User: The site on this SRPBCC domain-containing protein from Amycolatopsis combines a helical face rich in charged side chains with loops bearing both polar and hydrophobic groups. How can a nanobody cover such a surface while compensating for the water it displaces?

Target: MPYPPERLWAFLVSKEGAEIWLGPGAELPRERGAVYETANGTTGEIRSFHEGDRIRLTWRPKDWDHDSTMQVTVSGTGQKSTLRFHQEWLSGPEERAGQRAYWKDVTERVVAALAER

Starting nanobody: QVQLVESGGGSVQAGGSLRLSCAASGYTSSIFVMGWFRQAPGKEREGVAALFTFSRYTYYADSVKGRFTVSLDNAKNTVYLQMNSLKPEDTALYYCAAALFYAGSMLSPENYDYWGQGTQVTVSA

In silico complex, binder last:
């Protein structure tokens, strides 16, 4: 992304940014063990929060019978940054393909939102 | 406040092709995902294909992968399902659906907020 990692991180953890990648109505907690719920019923818990670097959390949409673990990482130098989503404990190939498509779409929405600023 | 209208259904011999259309109207800019579903007599409604409206990334059920293609024409607010190499097992009522949010399953009908009336596809041997 053509943005400093600090700018990308600040947006990602903002209310507006969190609503893009976690879901509508989301407020991203910072404390280990804190829980969140989105307006569309996704729930989870913060596992680790490393300011400016990465967040690890559980991620369970309302219709799933299992949790997953997701990690969001921001890296880069100068005027360039990378946003990475990595998800574990998915139930099979169809769920993995769906989640890959979702995180790619989210990434494009974050880029578009930052470009408007 | 989204309305969906399917068209393009019909009868075709096995191996043939059909193209379904779904015209969306109303608050179409709020749609996150467009999906195609089908229901054969005596069976549950099942997901066929879906598309994220912003990125255009697509997802397919294994049973149709390589044969069906979903696409979106933003200018016409219309999603298409191109169905090639049709089989008798593809015979069903096909529904267009729209979701305002992603809920972790693109092919689960309970995650879609708006539905069309359906268009019949019949594939003869």
């Amino acid at each position: 992304m053509p943005y400093p990692p600090e700018r990308l991180w600040a947006f990602l953890v903002s209310k507006e940014g969190a609503e893009i990648w976690l879901g509508p109505g989301a407020e991203l907690p910072r404390e280990r063990g804190a829980v969140y719920e989105t307006a569309n019923g996704t729930t989870g818990e913060i596992r680790s929060f490393h300011e400016g670097d990465r967040i690890r959390l559980t991620w369970r949409p309302k219709d799933w019978d299992h949790d997953s673990t997701m990690q969001v990482t921001v890296s880069g130098t100068g005027q360039k940054s990378t946003l990475r989503f990595h998800q574990e404990w998915l139930s099979g190939p169809e769920e993995r393909a769906g989640q890959r498509a979702y995180w790619k779409d989210v990434t494009e929405r974050v880029v578009a939102a930052l470009a408007e600023r | 406040q989204v309305q969906l209208v399917e068209s393009g259904g019909g009868s075709v011999q096995a191996g043939g092709s059909l193209r379904l259309s779904c015209a969306a109207s109303g608050y179409t800019s709020s749609i996150f995902v467009m999906g195609w579903f089908r229901q054969a007599p005596g069976k549950e409604r099942e997901g066929v294909a879906a598309l994220f409206t912003f990125s255009r990334y697509t997802y397919y059920a294994d049973s149709v992968k390589g044969r069906f293609t979903v696409s979106l024409d933003n200018a016409k607010n219309t999603v298409y399902l191109q169905m090639n190499s049709l089989k008798p097992e593809d015979t069903a009522l096909y529904y267009c659906a729209a979701a305002l949010f992603y809920a972790g399953s693109m092919l689960s009908p309970e995650n879609y907020d708006y539905w069309g009336q359906g268009t019949q596809v019949t594939v003869s041997a």

Expert: The starting design mixes aromatic packing with hydrogen bonds. Its CDR2 loop lies along the target helix from Glu94 to Ala112, joined by one CDR1 residue, while CDR3 reaches target Asn40, Trp64 and their surroundings. All structures and binding effects described here are computed, not measured. Numbering is sequential along each chain and follows no antibody scheme.

User: What happens with Tyr59→Met and Asn111→Arg together in the nanobody?

Expert: Tyr59 rests on target Glu94, Ala97 and Gly98 and hydrogen-bonds to the Glu94 backbone, while Asn111 hydrogen-bonds to target Asp63. The predicted effect is strongly positive, and this variant becomes the parent sequence, the base for further mutations. Met59 packs against target Glu94 and Ala97, and Arg111 against Asp63. Both hydrogen bonds disappear, so the contacts do not readily explain the gain, and neither mutation can be credited alone.

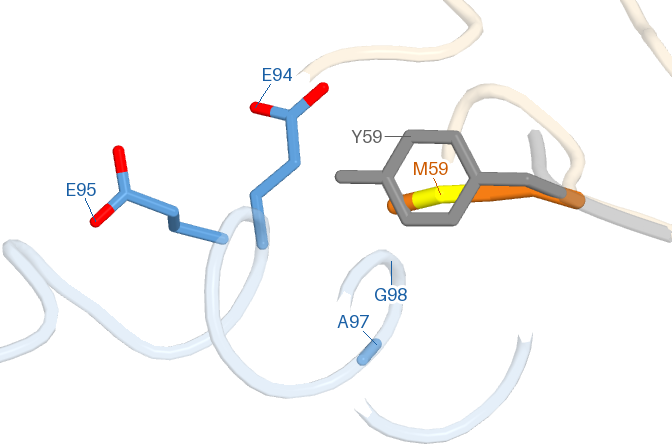
Tyr59→Met beside target Glu94, Ala97 and Gly98, with the old side chain gray, the new one orange and target residues blue. These views use one predicted model apiece and draw its polar contacts as dashes; a bond that most other predictions lack is treated as absent in the text.

User: And Phe52→Tyr with Arg111→Ile?

Expert: Phe52 sits against target Ala101, Tyr102 and Asp105, and Arg111 touches target Asp63. This pair has a strongly negative predicted effect and is dropped. Both replacements keep those partners, and nanobody Ser108 gains a hydrogen bond to Asp63, but other contacts vanish, including the bond from nanobody Tyr102 to target Gln99. The added hydroxyl may fit poorly against the helix, though isoleucine could also be responsible.

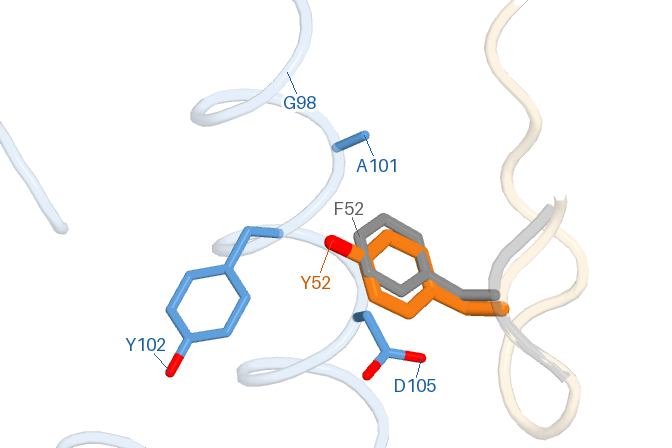
Phe52→Tyr beside target Ala101, Tyr102 and Asp105.

User: What about Arg111→Tyr alone?

Expert: Arginine leans on target Asp63. The predicted effect is about neutral, so the parent sequence stays. Tyrosine touches the same residue, suggesting that a positive charge is not essential here.

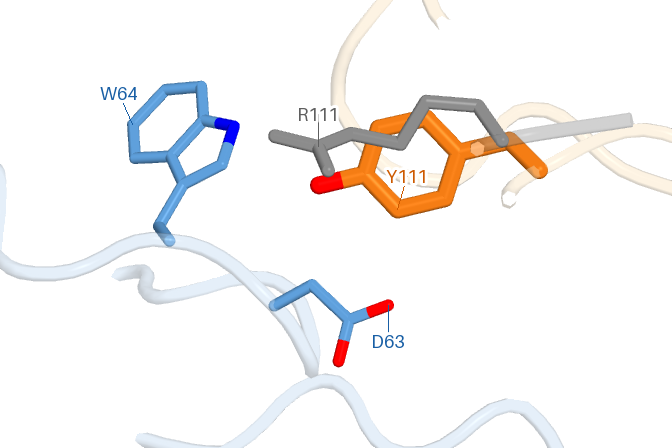
Arg111→Tyr near target Asp63 and Trp64.

User: What does Ala103→Tyr do in CDR3?

Expert: Alanine only grazes target Pro61 and Trp64. The predicted effect is large and positive, and Tyr103 joins the parent sequence. It packs against target Asn40, while nanobody Arg111 gains a hydrogen bond to the backbone of target Lys62. The ring probably covers surface that a methyl group cannot reach.

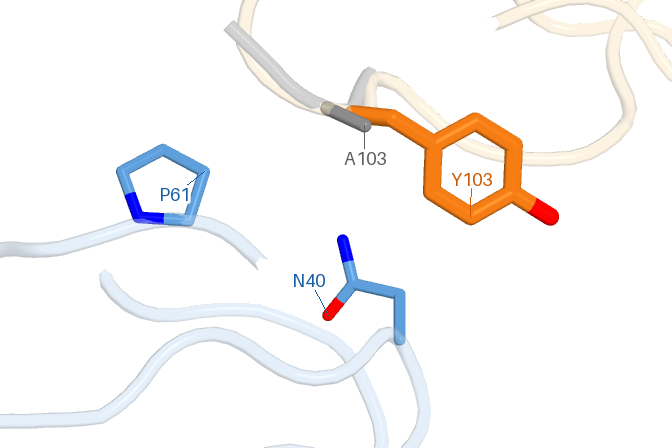
Ala103→Tyr near target Asn40 and Pro61.

User: Suppose the reversal Met59→Tyr comes with Gly104→Ala.

Expert: Met59 covers target Glu94, Ala97 and Gly98, and the Gly104 backbone hydrogen-bonds to target Trp64. Together the mutations have a strongly negative predicted effect, and neither is kept. Tyr59 touches only Ala97, and Ala104 meets Trp64 without the hydrogen bond. A new salt bridge from nanobody Arg111 to target Asp63 does not compensate. The extra methyl may displace CDR3, but this variant cannot separate the two mutations.

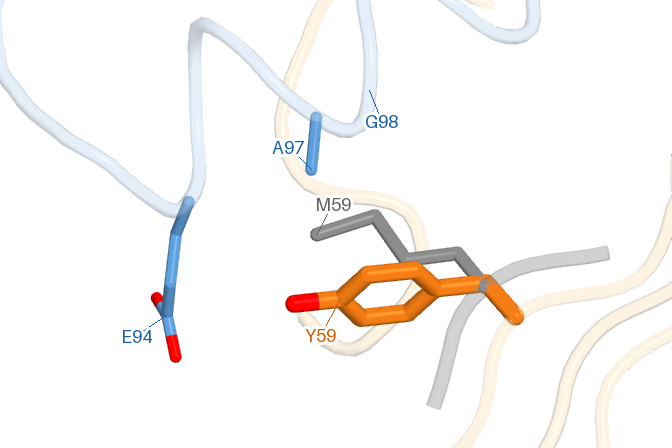
Met59→Tyr beside target Glu94, Ala97 and Gly98.

User: How does Tyr57→Trp fare in CDR2?

Expert: Tyr57 lies against target Lys104, Asp105 and Glu108, hydrogen-bonding to the last. The predicted effect is strongly negative, so tyrosine stays. Tryptophan contacts target Ala101 and Lys104 but neither acidic residue, probably because its bulkier ring cannot place a donor where the hydroxyl sits.

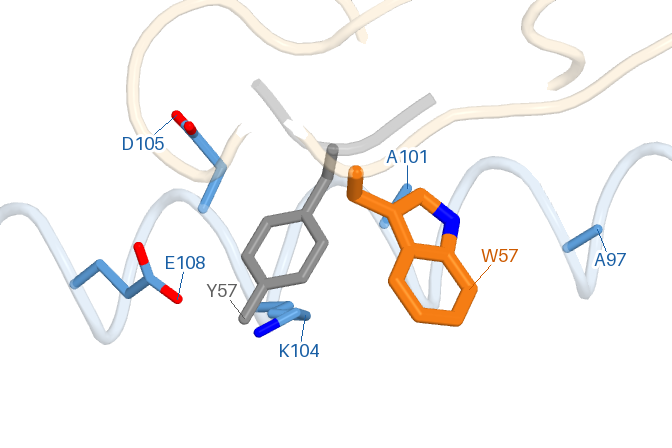
Tyr57→Trp with target Ala101, Lys104, Asp105 and Glu108.

User: And Phe54→Tyr in the same loop?

Expert: Phe54 contacts target Glu108, Arg109 and Ala112. Here the predicted effect is negative, and the parent sequence is unchanged. Tyrosine retains the first two partners but loses Ala112. Its hydroxyl finds no hydrogen bond on the target and may push the ring away from that small nonpolar residue.

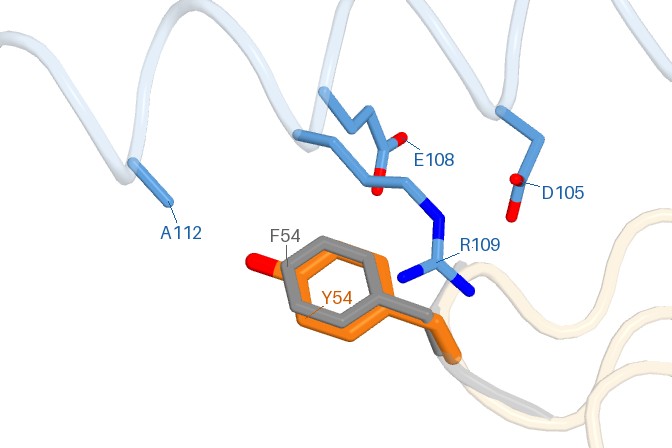
Phe54→Tyr beside target Glu108, Arg109 and Ala112.

User: What follows from Gly104→Ile?

Expert: Glycine supplies the backbone hydrogen bond to target Trp64. The mutation has a large negative predicted effect and is discarded. Isoleucine touches target Trp64, Glu95 and Gln99, but the bond is gone, and nanobody Tyr57 and Met59 lose some packing on the helix. Bulk here seems to shift the wider interface, so touching more residues need not mean a better fit.

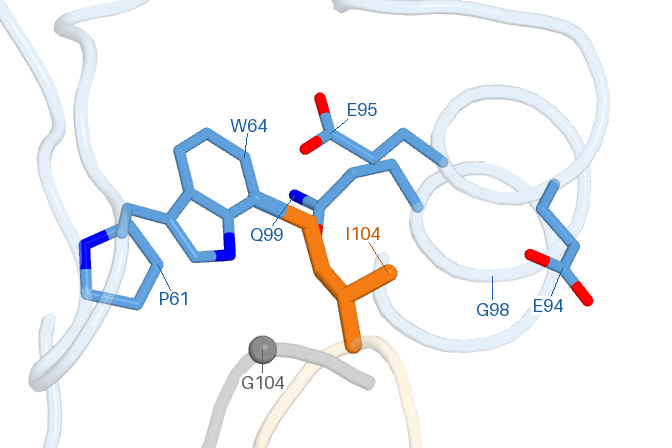
Gly104→Ile among target Trp64, Glu95 and Gln99.

User: What if nanobody Tyr102→Phe is combined with Gly104→Ser?

Expert: Nanobody Tyr102 packs against target Gln99 and the target's own Tyr102, hydrogen-bonding to Gln99 through its hydroxyl and to target Asn40 through its backbone. Gly104 bonds to target Trp64. The predicted effect is strongly negative, and both mutations are dropped. Phe102 touches target Gly98 and Tyr102, and Ser104 touches target Trp64 and Glu95. All three hydrogen bonds are missing, a plausible cause that could involve either mutation.

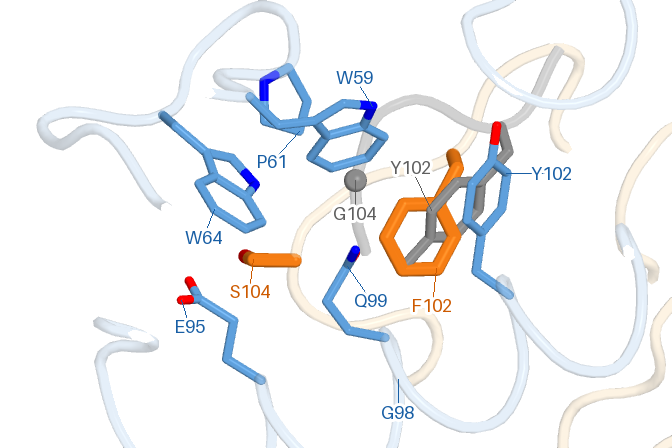
Tyr102→Phe and Gly104→Ser with target Trp64, Glu95, Gly98, Gln99 and Tyr102.

User: And Tyr102→Phe by itself?

Expert: The tyrosine bonds to target Gln99 and Asn40, as before. Even alone, the mutation has a strongly negative predicted effect, so it is not kept. Phenylalanine again meets target Gly98 and Tyr102 without either bond, and nanobody Tyr103 moves from target Asn40 toward Trp59, Pro61 and Trp64. The hydroxyl appears to help position this whole stretch of CDR3.

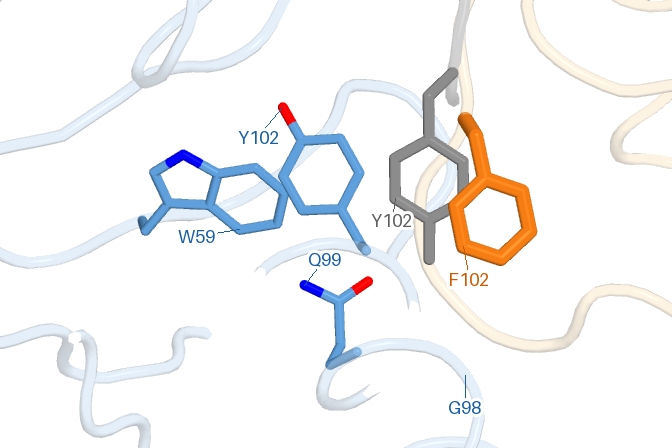
Tyr102→Phe among target Trp59, Gly98, Gln99 and Tyr102.

User: Back in CDR2, what does Ser55→Gly do?

Expert: Serine touches target Asp105 and Glu108, bonding to Asp105 through both backbone and hydroxyl. The predicted effect is negative, and serine remains. Glycine keeps only the backbone bond, which suggests that the second bond to the carboxylate is useful. Added loop flexibility may also carry a cost.

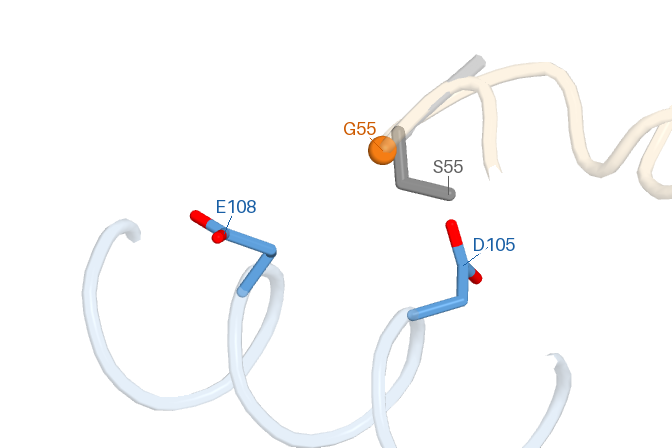
Ser55→Gly beside target Asp105 and Glu108.

User: How about Gly104→Ala on its own?

Expert: Glycine holds its backbone within hydrogen-bonding reach of target Trp64. The predicted effect is strongly negative, leaving the parent sequence as it is. No reliable binding arrangement emerges, so new contacts cannot be described. Together with the other variants at this position, this suggests that even a methyl is too much, whether for lack of room or because the backbone needs a shape that favors glycine.

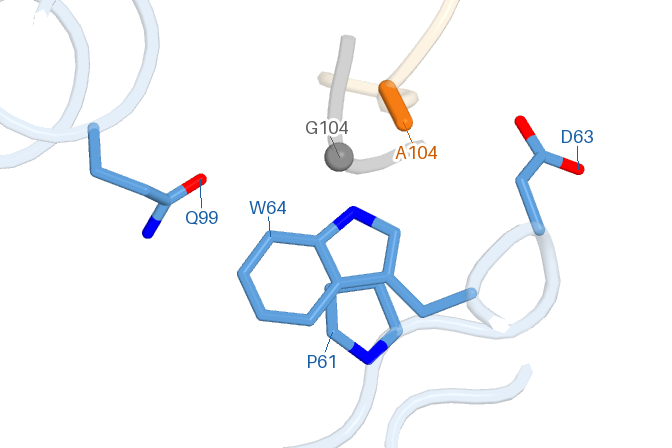
Gly104→Ala near target Pro61, Asp63, Trp64 and Gln99.

User: And Ser55→Ile?

Expert: Serine makes its two hydrogen bonds to target Asp105. A large negative effect is predicted, and the variant is set aside. Its placement on the target is too uncertain to assign contacts. Isoleucine removes the hydroxyl, as glycine does, and its branched bulk may also crowd the helix.

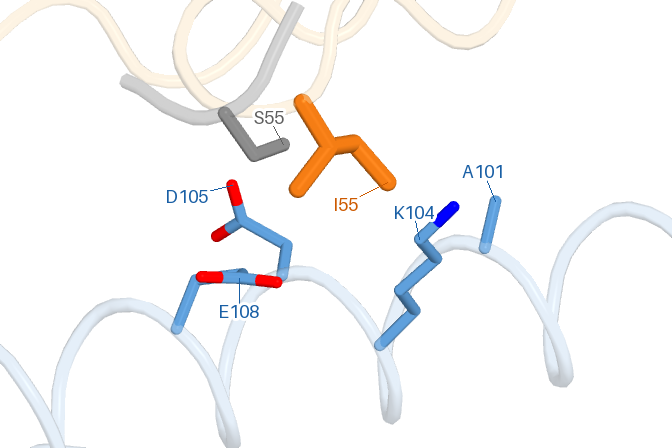
Ser55→Ile with target Ala101, Lys104, Asp105 and Glu108.

User: What comes of Phe52→Lys?

Expert: The ring lies on target Ala101, Tyr102 and Asp105. The predicted effect is strongly negative, so Phe52 stays. This complex cannot be modelled with confidence. Although Asp105 offers an opposite charge, lysine probably sacrifices flat nonpolar packing and is costly to remove from water.

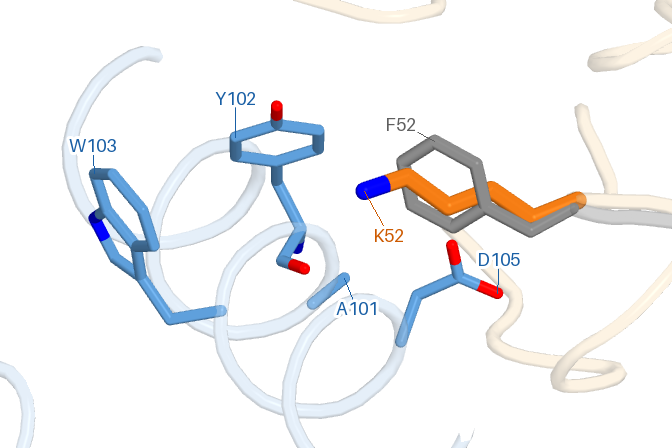
Phe52→Lys, overlaid on the parent sequence's pose, with target Ala101, Tyr102, Trp103 and Asp105.

User: What about Arg111→Gln?

Expert: Arginine touches target Asp63 and hydrogen-bonds to the backbone of target Lys62. The predicted effect is positive, and Gln111 enters the parent sequence. Glutamine has no persistent target contact, but nanobody Tyr102 gains packing on target Trp59, and nanobody Tyr103 on target Lys62. The benefit may be indirect, with a smaller, neutral residue letting CDR3 settle.

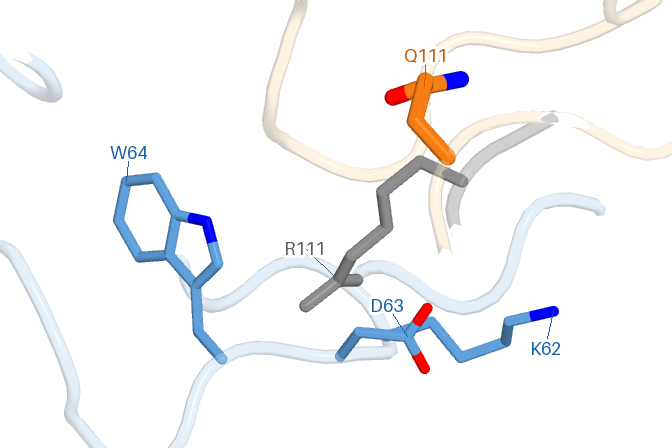
Arg111→Gln near target Lys62, Asp63 and Trp64.

User: Which design comes out best overall?

Expert: The one carrying Tyr59→Met, Ala103→Tyr and Asn111→Gln. Relative to the start, the predicted effect is strongly positive, and the interface is modelled with confidence.

Final nanobody: QVQLVESGGGSVQAGGSLRLSCAASGYTSSIFVMGWFRQAPGKEREGVAALFTFSRYTMYADSVKGRFTVSLDNAKNTVYLQMNSLKPEDTALYYCAAALFYYGSMLSPEQYDYWGQGTQVTVSA

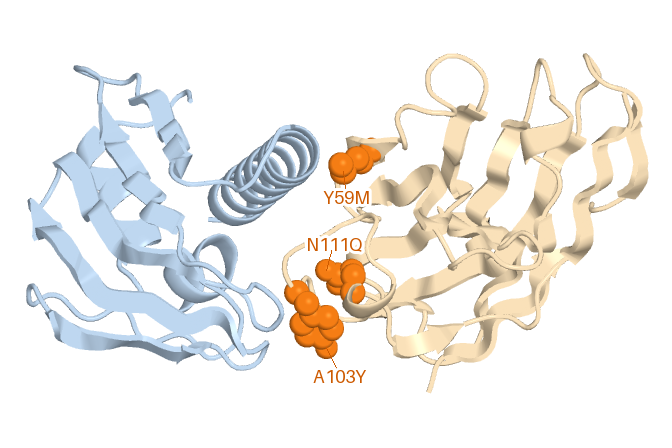
The final complex, with the target pale blue, the nanobody pale orange and side chains that differ from the start as orange spheres.

User: So what does this target want from a binder?

Expert: Along the helix, the predictions favor phenylalanines at nanobody positions 52 and 54 for packing, with the hydroxyls of Ser55 and Tyr57 bonding to target Asp105 and Glu108 respectively. Methionine appears to suit position 59, although it is never changed in isolation. Nanobody Phe32 and Phe101 also make contacts but remain untested.

In CDR3, the predictions favor Tyr102 bonding to target Gln99 and Asn40, Tyr103 covering target Asn40, and Gly104 bonding to target Trp64. Position 111 does better with glutamine than arginine and seems to need no direct contact. The predictions argue against any side chain at nanobody position 104, loss of the hydroxyls at 55, 57 or 102, a positive charge at 52, and an added hydroxyl at 54.